Student: What surface does the binder cover on this bacterial acyl carrier protein?

Target: MEKQFYEILENILETKVDENTNLSMENCKNWTSLAHIDIIMSLEEEFEIKFNKEDLSLLKSQSALLEKIQTLKAEK

Starting antibody Fv: VH: EVQLQQSGAELVRAGSSVKMSCKASGYTFTRYRINWVKQRPGQGLEWIGYINTKNGKTKYNEKFKGKTTLTVDKSSSTAYMQLRSLTSEDSAVYFCARGDTPSIFRGFNYWGQGTTLTVSS VL: DIQMTQTTSSLSASLGDRVTISCRASQDIGWGLNWYQQKPDGTVSLLIYYILVLKSGVPSRFSGSGSGTDYSLTISNLEQEDIATYFCQQGYFIPKTFGGGTKLEIK

Here is the predicted structure of the unmutated complex.
Amino acid sequence: MEKQFYEILENILETKVDENTNLSMENCKNWTSLAHIDIIMSLEEEFEIKFNKEDLSLLKSQSALLEKIQTLKAEK
Amino acid sequence: EVQLQQSGAELVRAGSSVKMSCKASGYTFTRYRINWVKQRPGQGLEWIGYINTKNGKTKYNEKFKGKTTLTVDKSSSTAYMQLRSLTSEDSAVYFCARGDTPSIFRGFNYWGQGTTLTVSS
Amino acid sequence: DIQMTQTTSSLSASLGDRVTISCRASQDIGWGLNWYQQKPDGTVSLLIYYILVLKSGVPSRFSGSGSGTDYSLTISNLEQEDIATYFCQQGYFIPKTFGGGTKLEIK
Repeated sequence: MEKQFYEILENILETKVDENTNLSMENCKNWTSLAHIDIIMSLEEEFEIKFNKEDLSLLKSQSALLEKIQTLKAEK
Repeated sequence: EVQLQQSGAELVRAGSSVKMSCKASGYTFTRYRINWVKQRPGQGLEWIGYINTKNGKTKYNEKFKGKTTLTVDKSSSTAYMQLRSLTSEDSAVYFCARGDTPSIFRGFNYWGQGTTLTVSS
Repeated sequence: DIQMTQTTSSLSASLGDRVTISCRASQDIGWGLNWYQQKPDGTVSLLIYYILVLKSGVPSRFSGSGSGTDYSLTISNLEQEDIATYFCQQGYFIPKTFGGGTKLEIK
């Protein structure tokens, strides 16, 4: 799960992503609004989940996304 | 610079199989999935499936799952589509296509020229 | 499967006109609405992705819009080269699905 998560972000952001990088839309130049859409939709497809629209404004970092994915997969 | 060059037109008998190719150039082949699309004469477009060129994993439109096999040869940067048990309904132009990014959601930015398949009885 | 409906199969317009082509999805498809142009010679090109983002090199007279399940492609100031068939496509759900196409002709 985590390996696939980091790989998706690495491919879209074109930079190293692992548990130590703590990337977000605020600190990562390549994490543009378009890249964010790519990330959200790619994660939903890969993990077979749907992010709640109410939560999307808070899901702008690597850690927030990973934590939310883990929560949503536990509820399935 | 990105190019998808498809194999030539095919005329085949009903009941047989055909395998067509899509040779990619101008980019890192294993970073992007290859999609396949069917278009019958004078009709719309129908998505067949994609193949992950890095690991060979496929997703098929269920309509085509028993009809179609997608494969890749990474050493030649070539994707293949095999159609079997051919009928007149398989007569169409078949496209290979690639997205603009490794993401599969921005549509298909690069298209091959199409391979025309004609199935005769 | 997500059904993509283009109720207008063909449309005639004059040079310089504003033309709008409609597309409806059978359910919410997120941002996953794309528009393609197929020229008479069979060449297919992506025009717009994520509902409204113009692909690089596409003239600014093309624009996309939509909300919910209803989407539109607009061509302002229609030109001769715009003779083509236009397809919408949802790319979010498997199987990816296309609308039936709208053939645009210049009268």

Tutor: Mainly a helical face, where the target's Leu34, Ile37 and Met41 lie among acidic Asp38, Glu44 and Glu45. Numbering is sequential along each chain, without an antibody scheme. All structures and binding effects here are computed, and none is measured.

Student: What does light-chain p.Tyr92Met do? The tyrosine contacts target Met41 and hydrogen-bonds to Glu44 and Lys50.

Tutor: It is predicted to be deleterious, and no reliable pose emerges. Methionine may lack the reach or polar interactions to replace tyrosine here.

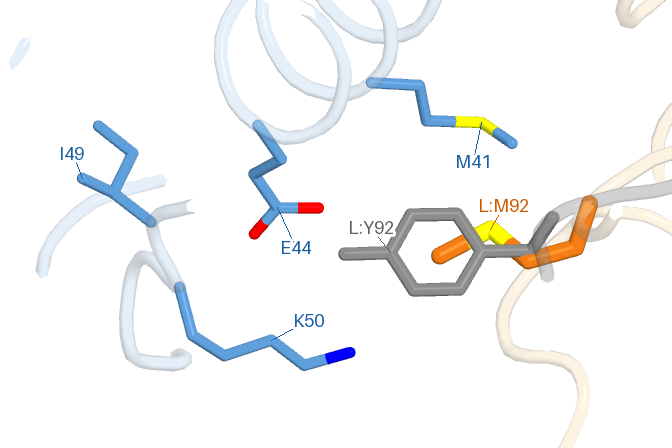
Light-chain p.Tyr92Met near target Met41, Glu44 and Lys50, with the old side chain gray, the new orange and the target blue. These views use one predicted model apiece and draw its polar contacts as dashes; the discussion ignores those that don't recur across predictions.

Student: And heavy-chain p.Ser103Leu + light-chain p.Gly30Arg? The serine touches target Asp38; the glycine has no lasting contact.

Tutor: This variant outperforms in silico and becomes the incumbent. Leu103 meets target Asn11, and its backbone bonds to Ser42. Arg30 touches Met41, forms a salt bridge with Glu44 and bonds to Phe51's backbone. That charge pairing plausibly helps, but the pose also shifts, trading other contacts, so neither substitution earns sole credit.

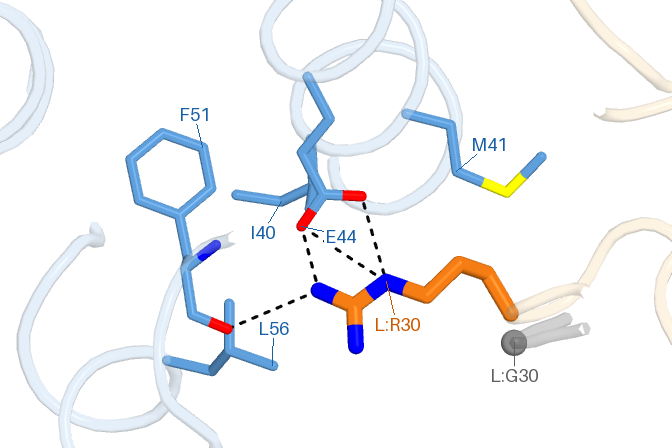
Light-chain p.Gly30Arg near target Met41, Glu44 and Phe51.

Student: What about heavy-chain p.Arg106Phe, where arginine forms a salt bridge with target Asp38?

Tutor: It is predicted to bind far more weakly, with no dependable pose. Phenylalanine cannot balance the aspartate's charge, which probably matters.

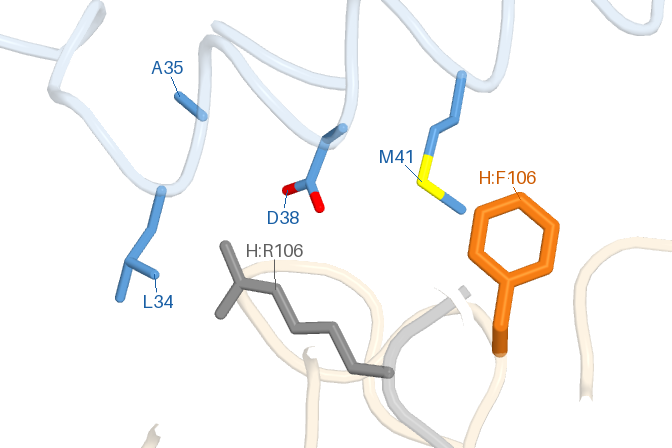
Heavy-chain p.Arg106Phe near target Asp38, overlaid on the incumbent's pose.

Student: Take heavy-chain p.Phe105Tyr + light-chain p.Tyr50Trp. Phe105 lies against target Met41, Ser42 and Glu45; Tyr50 contacts Ile37 and Met41 and hydrogen-bonds to Asp38.

Tutor: The pair underperforms badly in silico, leaving the pose uncertain. Tryptophan adds bulk and removes the hydroxyl that suits Asp38, though either substitution could be responsible.

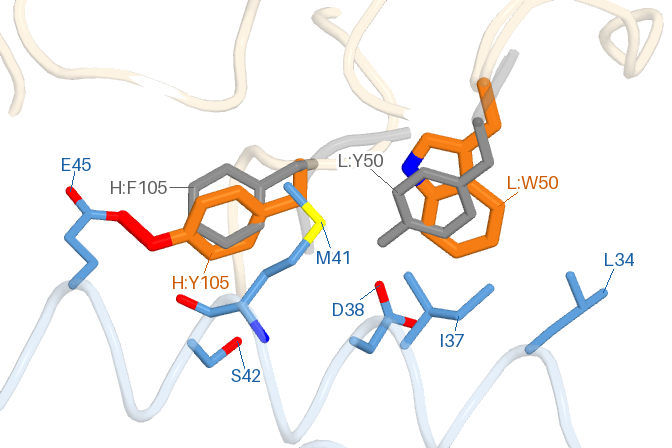
Light-chain p.Tyr50Trp + heavy-chain p.Phe105Tyr near target Asp38, Met41 and Glu45.

Student: How does heavy-chain p.Arg31Lys + p.Phe105Lys fare? Arg31 only grazes target Glu14, and Phe105 covers Met41, Ser42 and Glu45.

Tutor: It is predicted to be neutral, so the incumbent stays. Lys31 finds no stable partner, while Lys105 keeps Met41 and forms a salt bridge with Glu45, perhaps compensating for the lost ring.

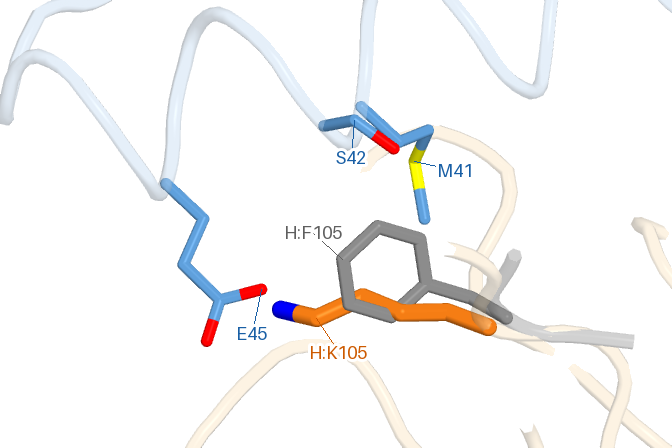
Heavy-chain p.Phe105Lys near target Met41, Ser42 and Glu45.

Student: And light-chain p.Tyr50Asp, replacing the tyrosine against target Ile37, Asp38 and Met41?

Tutor: The prediction is strongly deleterious, without a trustworthy pose. Aspartate likely sacrifices hydrophobic packing while bringing negative charge close to Asp38.

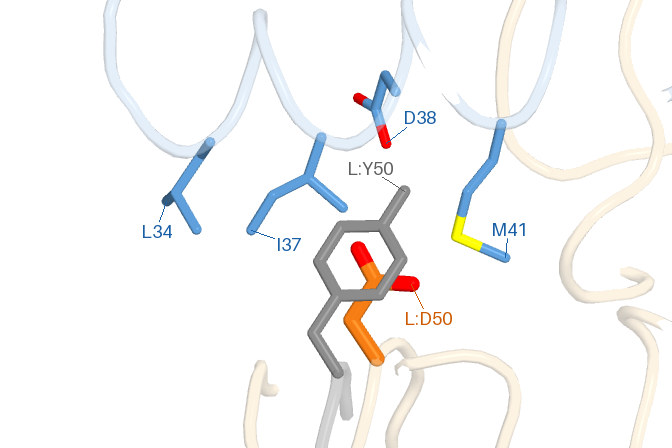
Light-chain p.Tyr50Asp near target Ile37, Asp38 and Met41.

Student: What of heavy-chain p.Phe105Pro, again at the ring over target Met41, Ser42 and Glu45?

Tutor: It is predicted to bind more tightly and is carried forward. Proline keeps Met41 and Ser42. Elsewhere, heavy-chain Arg33 pairs with target Glu45, heavy-chain Lys59 with Glu48, and heavy-chain Pro102's backbone bonds to Asn11. A compact, rigid residue may shape the loop and clear access to Glu45.

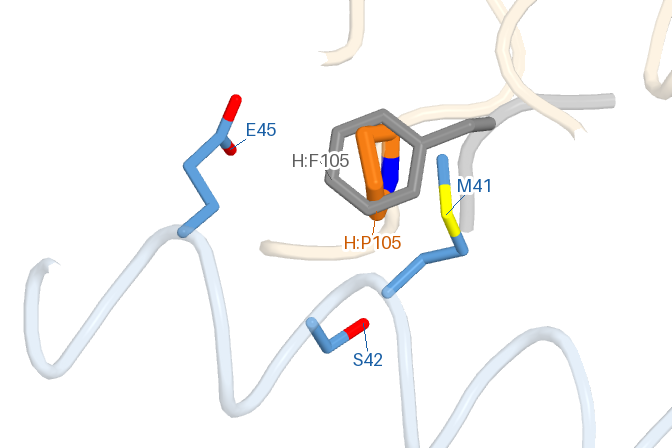
Heavy-chain p.Phe105Pro near target Met41, Ser42 and Glu45.

Student: Consider heavy-chain p.Thr101Arg + light-chain p.Gly91Val. The threonine brushes target Asn11, and the glycine brushes Glu45.

Tutor: This is predicted to be beneficial and becomes the incumbent. Arg101 bonds to Asn11's backbone and forms a salt bridge with Glu14; Val91 only skims Met41 and Glu45. Light-chain Tyr92 loses its bond to Glu44. Arginine reaching another carboxylate seems the likelier cause, but it isn't isolated.

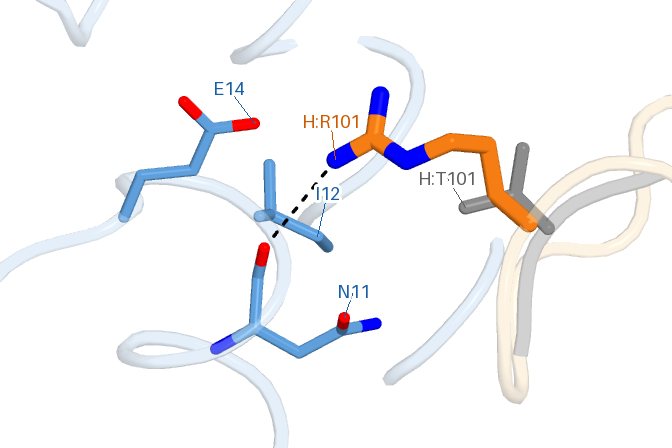
Heavy-chain p.Thr101Arg near target Asn11 and Glu14.

Student: And heavy-chain p.Ile104Leu + p.Pro105Lys? Ile104 rests on target Ile12 and Asp38, Pro105 on Met41 and Ser42.

Tutor: It underperforms in silico. Leu104 keeps both partners and Lys105 pairs with Glu45, but heavy-chain Arg33 loses its bridges to Glu45 and Glu46, and heavy-chain Lys59 loses Glu48. Lysine may compete for an acid that already has a partner, though the leucine could contribute too.

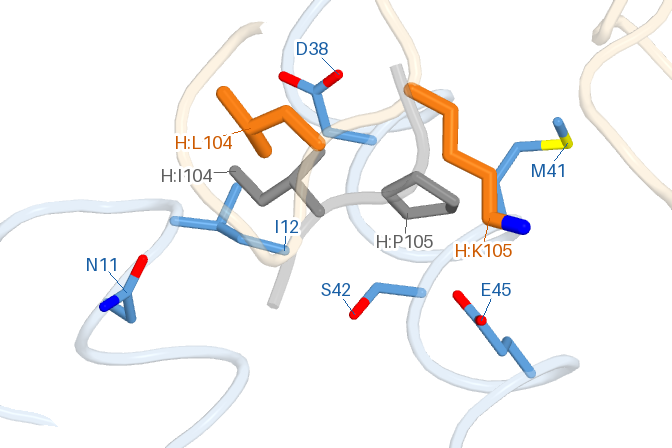
Heavy-chain p.Ile104Leu + p.Pro105Lys near target Ile12, Asp38, Met41 and Glu45.

Student: What happens with heavy-chain p.Tyr50Trp? This tyrosine scarcely reaches target Glu45.

Tutor: The predicted effect is neutral, and it isn't kept. Tryptophan's contact is equally faint, suggesting this position contributes little.

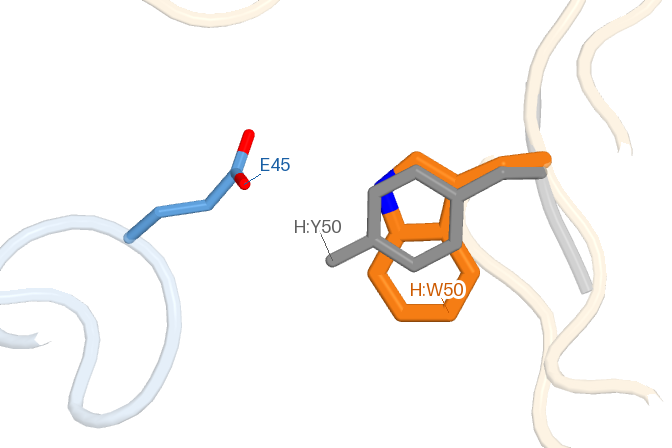
Heavy-chain p.Tyr50Trp near target Glu45.

Student: How about light-chain p.Asp28Glu + p.Tyr50Val? Asp28 grazes target Lys53; Tyr50 now lies on Leu34, Ile37 and Asp38, hydrogen-bonding to the last.

Tutor: The variant is predicted to bind more weakly. Glu28 gains a salt bridge with Lys53, but Val50 retains only Ile37. The peripheral bridge apparently cannot repay the lost packing and hydrogen bond.

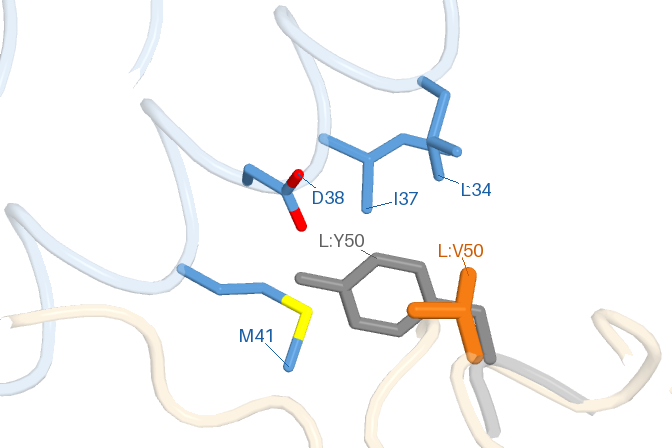
Light-chain p.Tyr50Val near target Leu34, Ile37 and Asp38.

Student: And heavy-chain p.Lys59Ser + light-chain p.Arg30Tyr? Lys59 pairs with target Glu48, while Arg30 engages Glu44, Phe51's backbone and Leu56.

Tutor: Together they are predicted to be deleterious. Ser59 has no persistent contact, and Tyr30 rests on Lys53 instead. Two salt bridges vanish, a likely cost that cannot be apportioned between them.

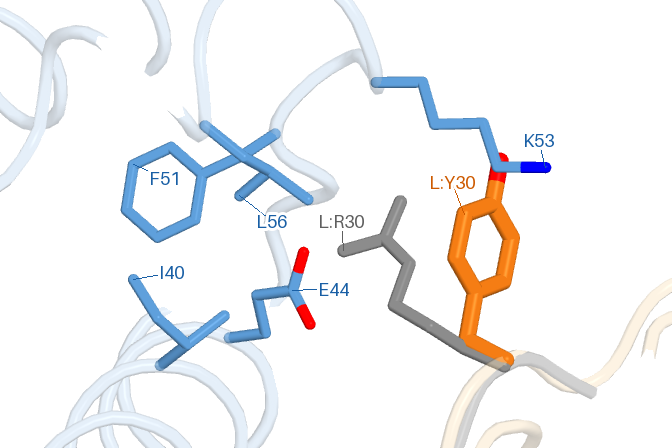
Light-chain p.Arg30Tyr near target Glu44, Phe51, Lys53 and Leu56.

Student: What about heavy-chain p.Pro102Ile, where the backbone hydrogen-bonds to target Asn11?

Tutor: In silico, it underperforms. That bond survives and others appear, but salt bridges from heavy-chain Arg33 to Glu46 and light-chain Lys96 to Glu45 disappear. Local contacts don't explain the result; proline may hold the loop in a useful shape.

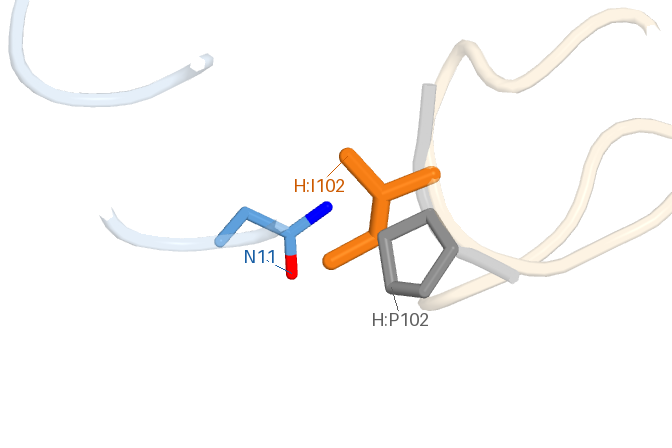
Heavy-chain p.Pro102Ile near target Asn11.

Student: Take heavy-chain p.Arg106His + light-chain p.Arg30Thr. These arginines pair with target Asp38 and Glu44, respectively.

Tutor: Weaker binding is predicted. His106 hardly reaches Asp38, and Thr30 merely brushes Met41. Both are shorter and largely uncharged, which probably leaves those acids poorly matched.

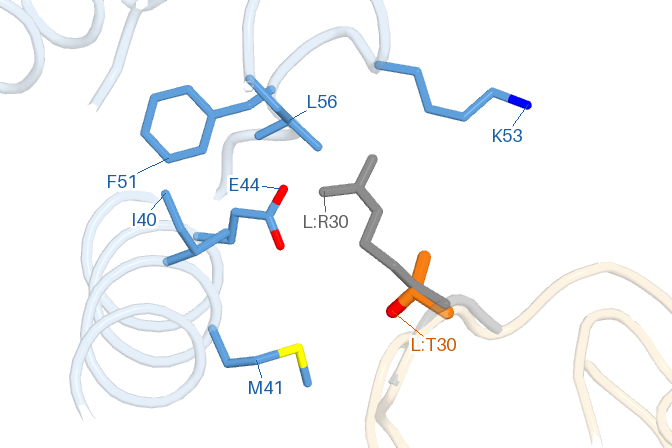
Light-chain p.Arg30Thr near target Met41, Glu44 and Phe51.

Student: And light-chain p.Tyr49Asn + p.Tyr50Phe? Framework Tyr49 grazes target Leu34; Tyr50 covers Leu34 and Ile37 and bonds to Asp38.

Tutor: This is predicted to be strongly deleterious. Asn49 makes no regular contact. Phe50 keeps the packing and adds Met41, yet cannot hydrogen-bond to Asp38. That points to the hydroxyl, although losing Tyr49 may also hurt.

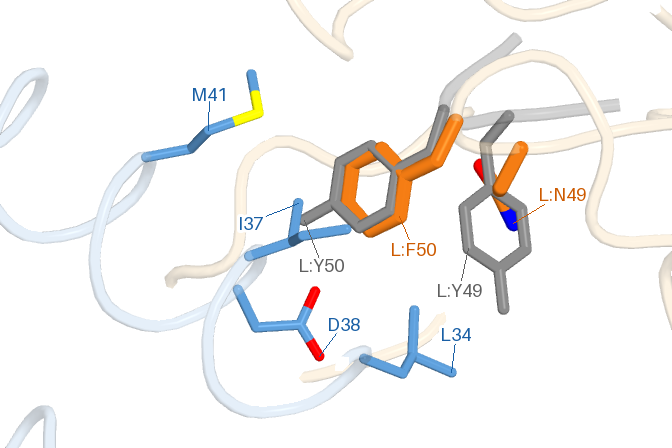
Light-chain p.Tyr49Asn + p.Tyr50Phe near target Leu34, Ile37, Asp38 and Met41.

Student: What of heavy-chain p.Arg101Met + light-chain p.Gly32Glu? Arg101 engages target Asn11 and Glu14, and Gly32 skims Met41.

Tutor: It underperforms by a wide margin in silico. Met101 loses both partners, while Glu32 presses on Met41 with its charge near Glu44. Lost attraction and new repulsion plausibly combine.

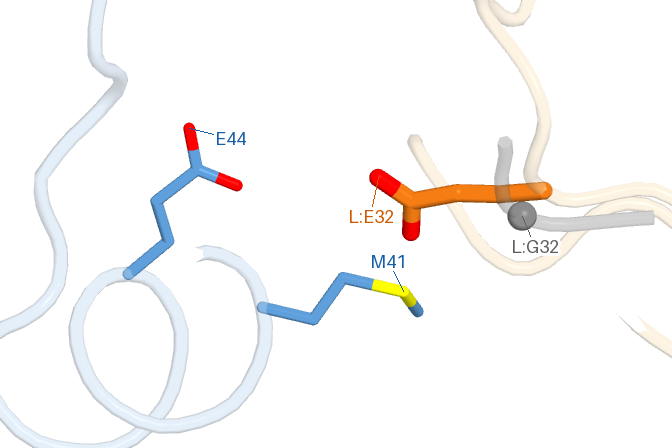
Light-chain p.Gly32Glu near target Met41 and Glu44.

Student: How does heavy-chain p.Tyr50Arg + light-chain p.Tyr92Phe do? The first tyrosine brushes target Glu45; the second contacts Met41 and Lys50, bonding to Lys50 through backbone.

Tutor: It is predicted to be neutral and isn't adopted. Arg50 bridges to Glu45, and Phe92 preserves the tyrosine's contacts. That hydroxyl looks dispensable here, and Glu45 may have partners enough, though the effects could cancel.

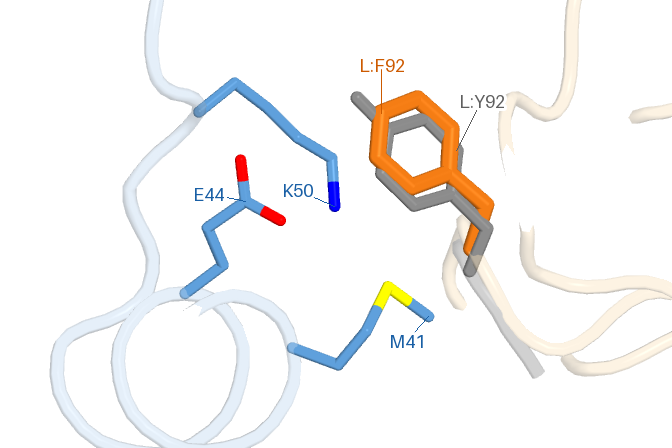
Light-chain p.Tyr92Phe near target Met41, Glu44 and Lys50.

Student: And light-chain p.Tyr92Arg, at that same contact with target Met41 and Lys50?

Tutor: Again the prediction is neutral. Arginine keeps the Lys50 contacts and trades Met41 for a salt bridge with Glu44. Apparently a ring or a long cation serves here, whereas methionine falls short in the starting design.

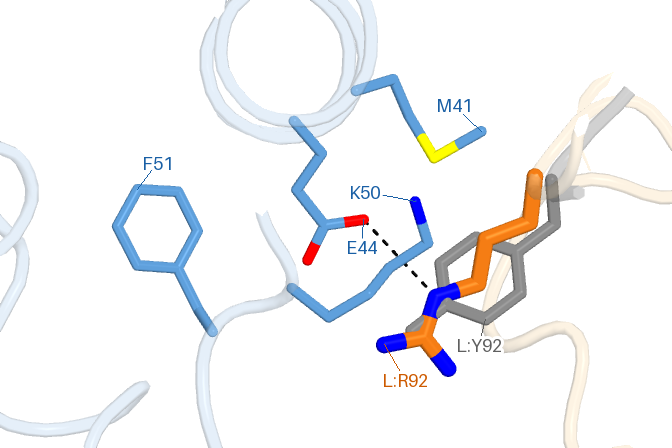
Light-chain p.Tyr92Arg near target Met41, Glu44 and Lys50.

Student: Which design comes out best overall?

Tutor: The incumbent, with heavy-chain p.Thr101Arg + p.Ser103Leu + p.Phe105Pro and light-chain p.Gly30Arg + p.Gly91Val. It is predicted to bind far more tightly than the start, with a confidently modelled interface.

Final Fv: VH: EVQLQQSGAELVRAGSSVKMSCKASGYTFTRYRINWVKQRPGQGLEWIGYINTKNGKTKYNEKFKGKTTLTVDKSSSTAYMQLRSLTSEDSAVYFCARGDRPLIPRGFNYWGQGTTLTVSS VL: DIQMTQTTSSLSASLGDRVTISCRASQDIRWGLNWYQQKPDGTVSLLIYYILVLKSGVPSRFSGSGSGTDYSLTISNLEQEDIATYFCQQVYFIPKTFGGGTKLEIK

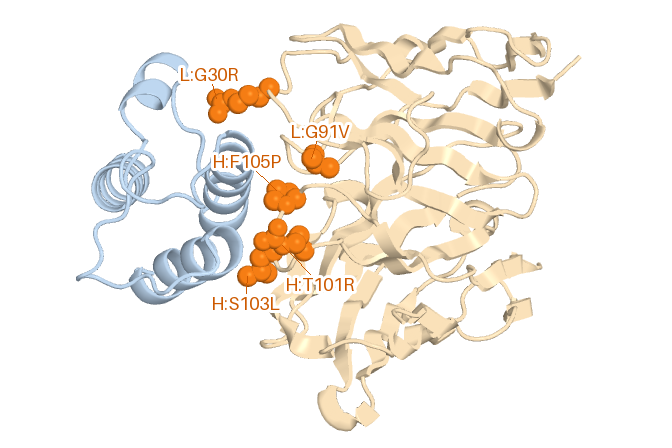
The whole final complex, with the target pale blue, the binder pale orange and side chains that differ from the start as orange spheres.

Student: So what does this target want from a binder?

Tutor: The predictions favor long, positive side chains spread across its acids: heavy-chain Arg106 at Asp38, Arg101 at Glu14, Arg33 at Glu45 and Glu46, and Lys59 at Glu48, plus light-chain Arg30 at Glu44 and Lys96 at Glu45. They favor aromatic cover for the hydrophobic patch, with light-chain Trp31 on Ile37, Ile40 and Met41, and light-chain Tyr50 on Leu34 and Ile37, offering Asp38 a hydroxyl. Prolines suit heavy-chain positions 102 and 105, while light-chain 92 accepts a ring or arginine.

They weigh against acids near target Asp38 or Glu44, replacing light-chain Tyr50, and removing the bridging arginines. Extra positive charge at Glu45 brings no predicted gain.